# Nanobody interface with a Mov34/MPN/PAD-1 family protein

The target comes from Planctomycetes bacterium Pla163 and may be one domain of the full protein.

Target sequence: MDNRTVQIEIDPDQLARAIERSAAELPNEACGLLLGTDHGDGRVVVERVEPTRNATREPAADTFEVHPEDFVRLDGLARELGLDVVGVWHSHPDSAAIPSRTDTERAWPGWSYLIVGRAAHSDVHARSWRLDATARFAEERLLAPRGAVAVAS

Starting nanobody (VHH): QVQLQESGGGLVQPGGSLRLSCAASGRISRNAIMSWFRQAPGKEREFVAVASRSRGSTFYADSVQGRFTVSRDDAKNTVYLQMNSLKPEDTAVYYCAILEVDSSGRLKIYWGQGTQVTVSS

The site includes a target helix bearing P68, E69, F71, V72 and D75, with E65 in the preceding loop and V85 on a nearby strand. Target E105 and R106 lie in another helix, followed by a loop carrying W108 and W111.

All structures and outcomes here are computed rather than measured, so real binding may differ. Numbering is sequential along each chain, and residues belong to the nanobody unless marked as the target's. Each mutant is built on and compared with the working design, the best so far.

## CDR1 and the edges of the site

The first mutant is S29N+R106G. In CDR1, S29 grazes target W108, while R106 in CDR3 forms a salt bridge with target D84. The predicted effect is negative. Neither new residue keeps a steady contact, and the lost bridge may be the cost, though the edits are not separated.

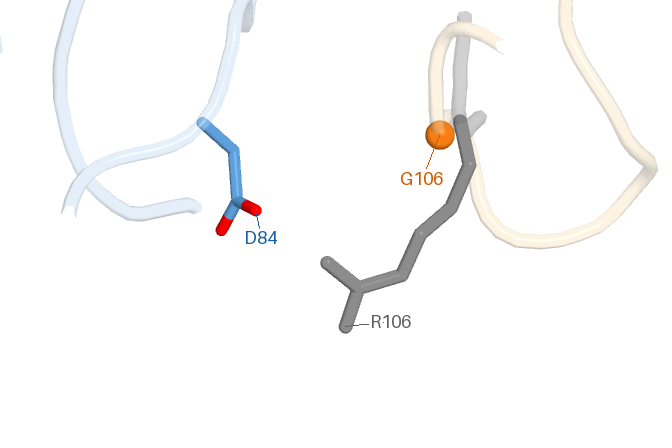
R106G beside target D84, with the old side chain gray, the new one orange and target residues blue. In every panel, a dashed line is a polar contact in that particular model; only those that persist from model to model count as bonds in the text.

N31D+S57G alters CDR1 and CDR2. N31 hydrogen-bonds to the backbone of target E105, R106 and A107 and rests against target R106 and W108; S57 only brushes target E65. The result is a large predicted loss. No reliable binding pose emerges, so contacts cannot explain it, although aspartate lacks the amide with which asparagine donates hydrogen bonds.

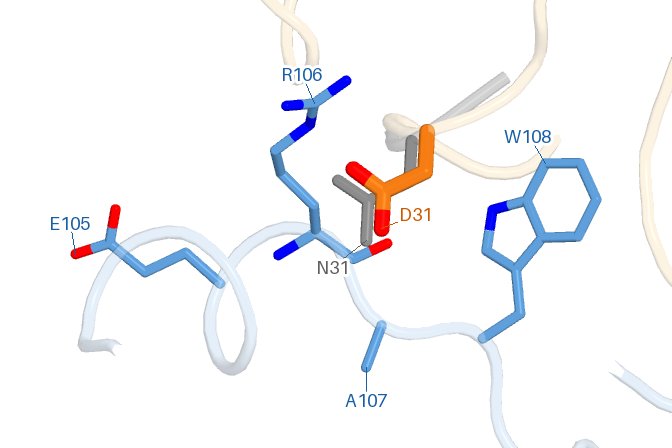
N31D with target E105, R106, A107 and W108.

N31D+S57D replaces the same two residues, this time both with aspartate. It underperforms in silico. D57 forms a salt bridge with target R106, while D31 contacts only target W108, through packing and a backbone hydrogen bond. Both mutants suggest that negative charge suits position 31 poorly, but neither isolates it.

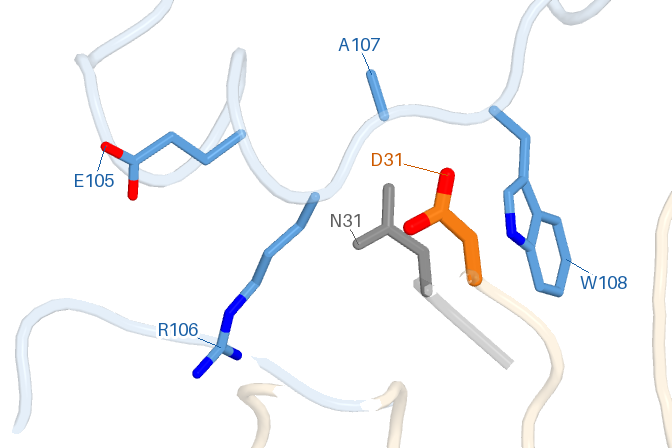
N31D, from N31D+S57D, near target E105, R106, A107 and W108.

## CDR3 around target W111

In G105R+L107S, the original glycine makes a backbone hydrogen bond to target W111, and the leucine nestles among target F71, D75, V85 and W111. The pair is predicted to destabilize the complex. R105 pairs with target D38 but approaches the like charge of target R130. S107 hydrogen-bonds to target D75 and no longer reaches target W111. The new polar contacts probably cannot repay the lost hydrophobic packing.

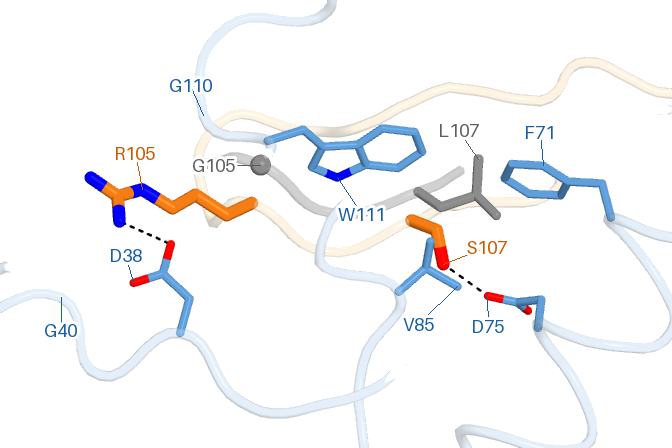
G105R+L107S among target D38, F71, D75, V85 and W111.

V101Y+G105V changes that glycine again, along with a valine lying against target W108 and W111. The predicted effect is strongly negative, and the starting nanobody remains the working design. There is no trustworthy pose to inspect, but the larger side chains may crowd the site or distort CDR3.

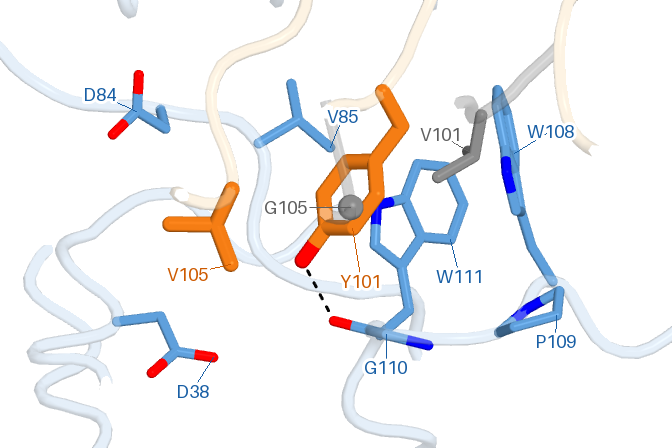
V101Y+G105V with target W108, P109, G110 and W111.

## Between target E65 and W108

I33Y+R55D edits a CDR1 isoleucine touching target F71 and W108 and a CDR2 arginine hydrogen-bonded to target T102. This mutant outperforms in silico and becomes the working design. Y33 hydrogen-bonds to target E65 and lies against target P68 and F71, while D55 forms a salt bridge with target R106. Either the polar-tipped ring or the better charge match could be responsible.

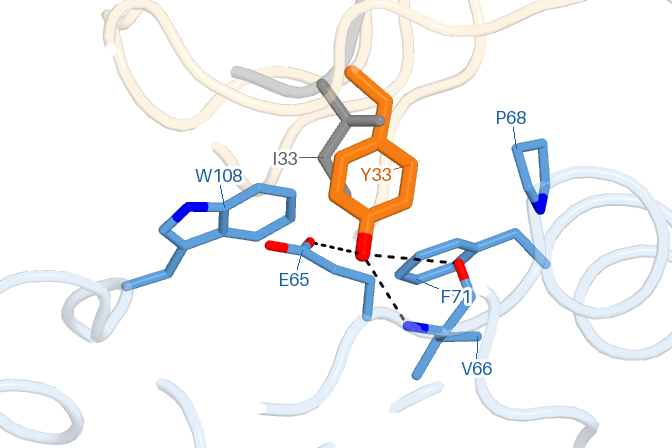
I33Y among target E65, V66, P68, F71 and W108.

Next is N31L, at an asparagine that now touches only target W108. It gives a predicted gain and is carried forward. L31 contacts target R106 and W108, and S29 also settles against that tryptophan. With the asparagine's hydrogen bonds already absent, a nonpolar side chain probably makes better use of this surface.

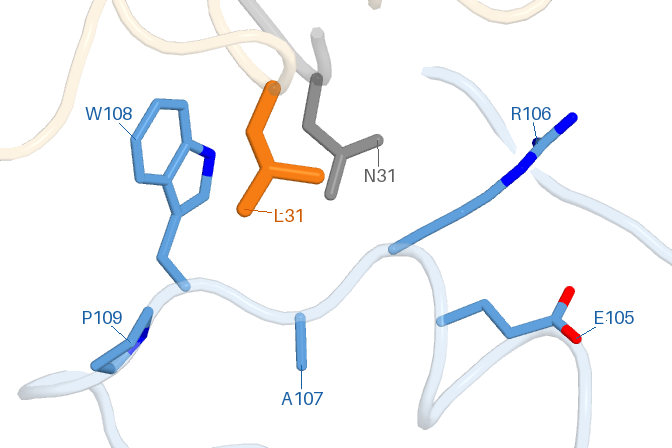
N31L beside target E105 through P109.

L99I+E100Q changes CDR3 neighbors that touch target F71 and W108, respectively. The pair is predicted to stabilize the complex, and both edits are kept. I99 reaches target P68 as well as F71, Q100 stays on target W108, and Y33 gains a hydrogen bond to the backbone of target V66. Better packing may help, as may removing a negative charge near a fairly acidic site.

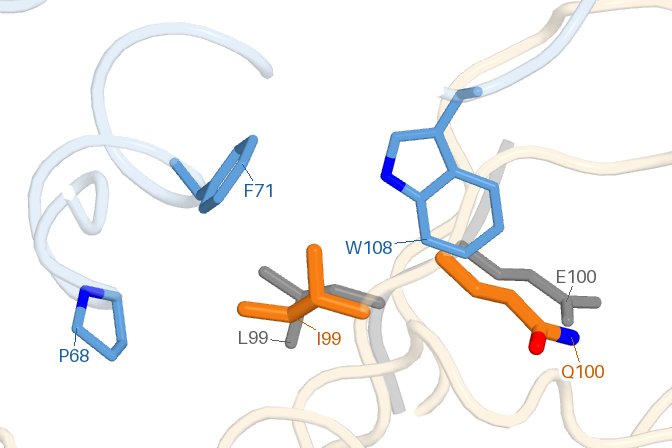
L99I+E100Q with target P68, F71 and W108.

Q100L then swaps the glutamine resting on target W108 for leucine. The predicted effect is about neutral, so Q100 stays. Leucine touches the same tryptophan, suggesting that added hydrophobicity brings little here.

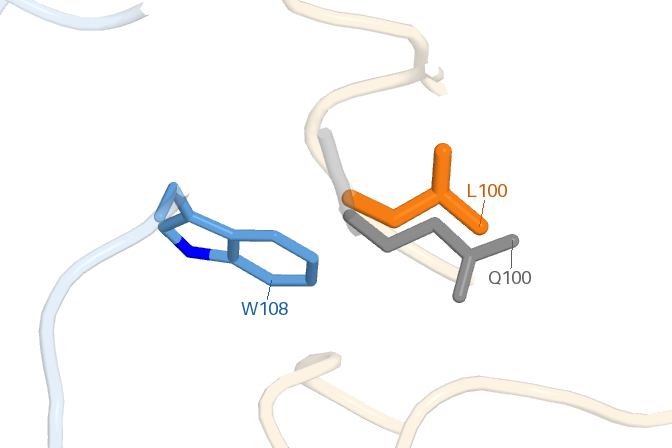
Q100L next to target W108.

R53H replaces a CDR2 arginine that forms a salt bridge with target E65 but lies against the positively charged target R106. The prediction hardly moves, and R53 is retained. H53 still touches target R106, to which S57 now hydrogen-bonds. Losing an attraction and a repulsion together may roughly balance out.

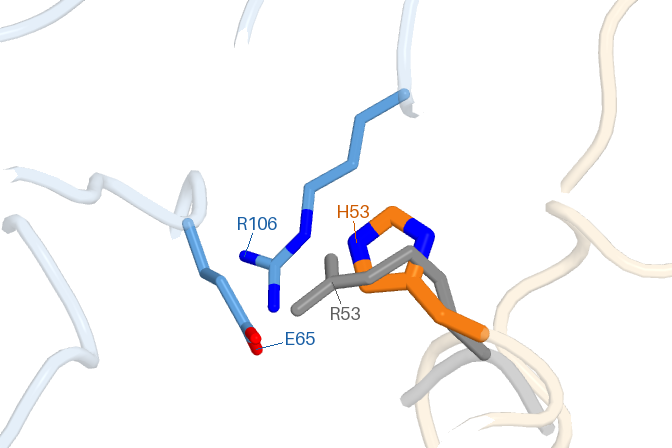
R53H with target E65 and R106.

## CDR3 along the target helix

In L107A+I109F, the leucine starts among target F71, D75, V85 and W111, and the isoleucine against target V72 and D75. The mutant underperforms by a wide margin in silico. A107 retains only target F71, and although F109 adds a contact with that ring, Y33 loses its own. A likely reading is that bulk at 109 cannot fill the space vacated at 107.

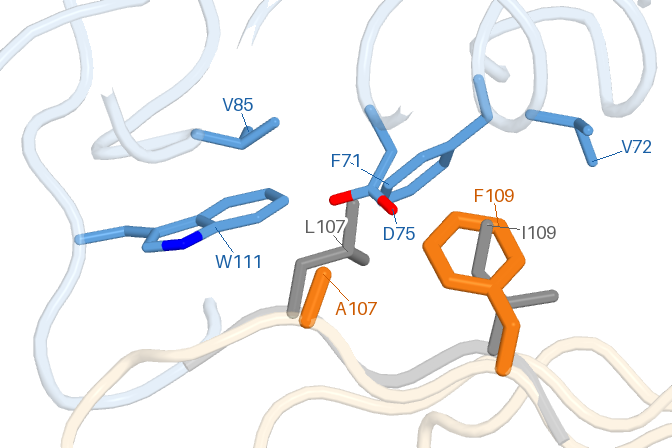
L107A+I109F among target F71, V72, D75, V85 and W111.

## CDR2 and neighboring CDR1

D55E lengthens the acidic side chain paired with target R106. It performs about equally in silico and is not adopted. E55 has no steady target contact, so the salt bridge appears dispensable. The earlier gain from I33Y+R55D may therefore owe more to the tyrosine or to removing the arginine.

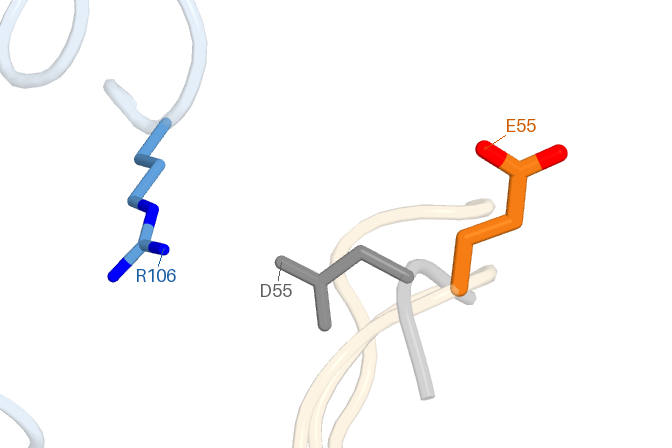
D55E beside target R106.

F59L edits a CDR2 ring lying against target A55 and H67. There is no clear predicted gain or loss, and F59 remains. Leucine only skims target A55, H67 and P68, which suggests that close packing here contributes little.

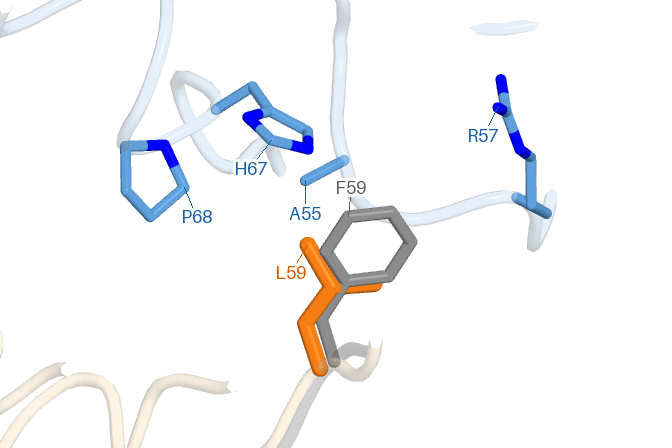
F59L with target A55, R57, H67 and P68.

L31Y+R53K replaces the leucine on target R106 and W108 and the arginine bridging to target E65. The outcome is a predicted loss. Y31 shifts to target W108 and P109, and S29 loses its contact with the tryptophan. K53 gives up the salt bridge yet stays near target R106. An oversized ring, uncompensated repulsion or both could be the cause.

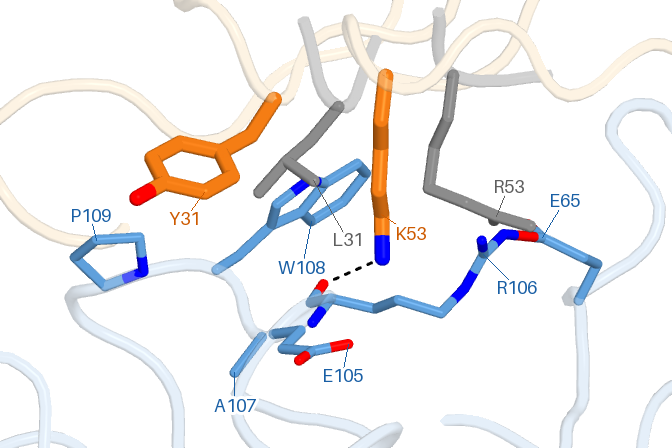
L31Y+R53K near target E65, R106, W108 and P109.

## Around target P68 and F71

L107K alone puts a charge in place of the leucine contacting target F71, D75, V85 and W111. It is predicted to destabilize the complex greatly. K107 hydrogen-bonds to the backbone of target G110 and keeps only target W111 of the former partners, while Y33 loses contact with target F71. As the serine and alanine mutants also suggest, this spot seems to need a sizable nonpolar side chain.

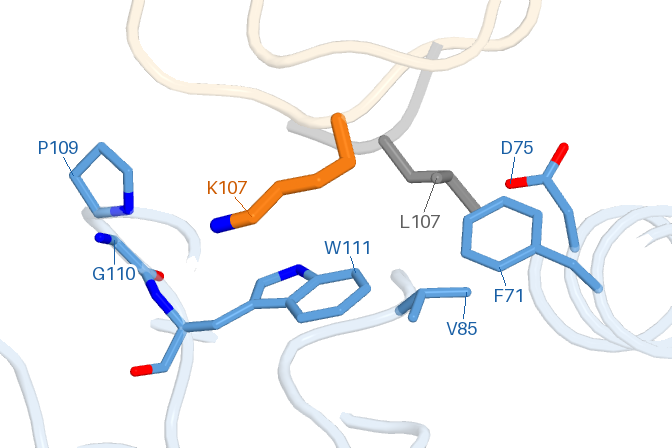
L107K among target F71, D75, V85, G110 and W111.

L31N+Y33Q changes the leucine on target R106 and W108 and the tyrosine contacting target E65, V66, P68 and F71. The predicted effect is negligible, leaving the working design unchanged. Q33 reproduces the tyrosine's hydrogen bonds and packing, so an aromatic ring seems unnecessary. N31 keeps the leucine's partners and hydrogen-bonds to the backbone of target E105, which may explain why asparagine is tolerated in this setting.

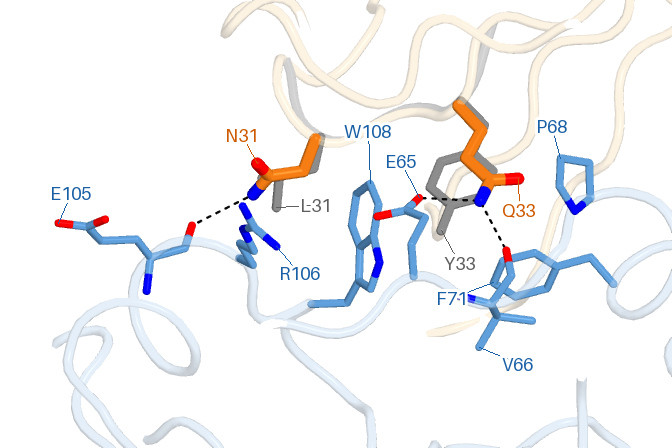
L31N+Y33Q with target E65, V66, P68, F71, E105, R106 and W108.

V50A+D55E edits two CDR2 residues, the valine against target P68 and the aspartate paired with target R106. The mutant underperforms in silico. A50 still touches the proline, while E55 again lacks a steady partner. Because D55E alone is neutral, V50A is the likely cause, perhaps through thinner packing.

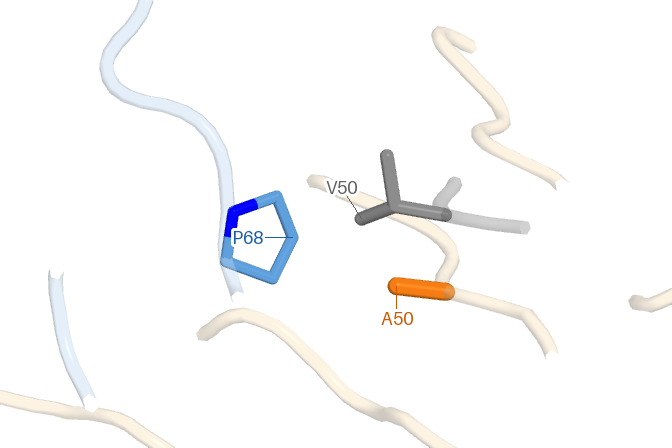
V50A next to target P68.

## What the target wants from a binder

The best design overall carries N31L+I33Y+R55D+L99I+E100Q. It far outperforms the starting nanobody in silico, and its interface is predicted with confidence.

Final sequence: QVQLQESGGGLVQPGGSLRLSCAASGRISRLAYMSWFRQAPGKEREFVAVASRSDGSTFYADSVQGRFTVSRDDAKNTVYLQMNSLKPEDTAVYYCAIIQVDSSGRLKIYWGQGTQVTVSS

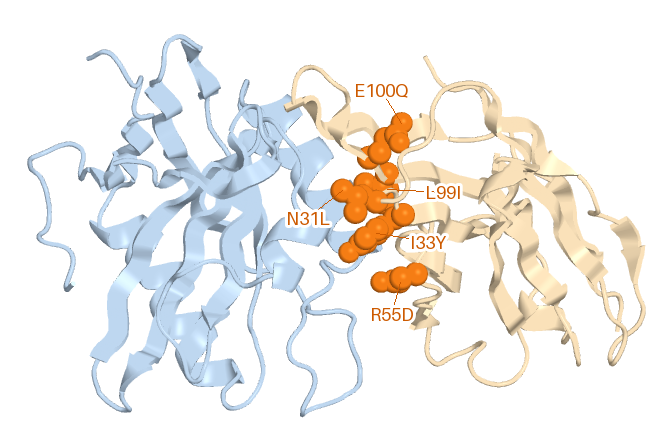
The final complex, with the target pale blue, the nanobody pale orange and side chains that differ from the start as orange spheres.

The predictions favor a hydrophobic center with polar partners around it. The clearest preference is for leucine at 107, against target F71, V85 and W111. Valine at 50 and isoleucine at 99 cover target P68, though I99 is only introduced together with Q100. Framework residues F37, F47 and W111 also line that helix but are never varied.

In CDR1, the predictions favor leucine at 31 against target R106 and W108, with asparagine comparable when paired with Q33. At 33, tyrosine or glutamine can both pack against the target helix and hydrogen-bond to target E65 and V66. There is also latitude elsewhere: arginine or histidine at 53, either acid at 55, phenylalanine or leucine at 59, and glutamine or leucine at 100.

The predictions argue most directly against lysine at 107. Paired edits add cautions against shrinking 107 or 50, placing aspartate or tyrosine at 31, enlarging 101 and 105, and removing the nanobody's R106.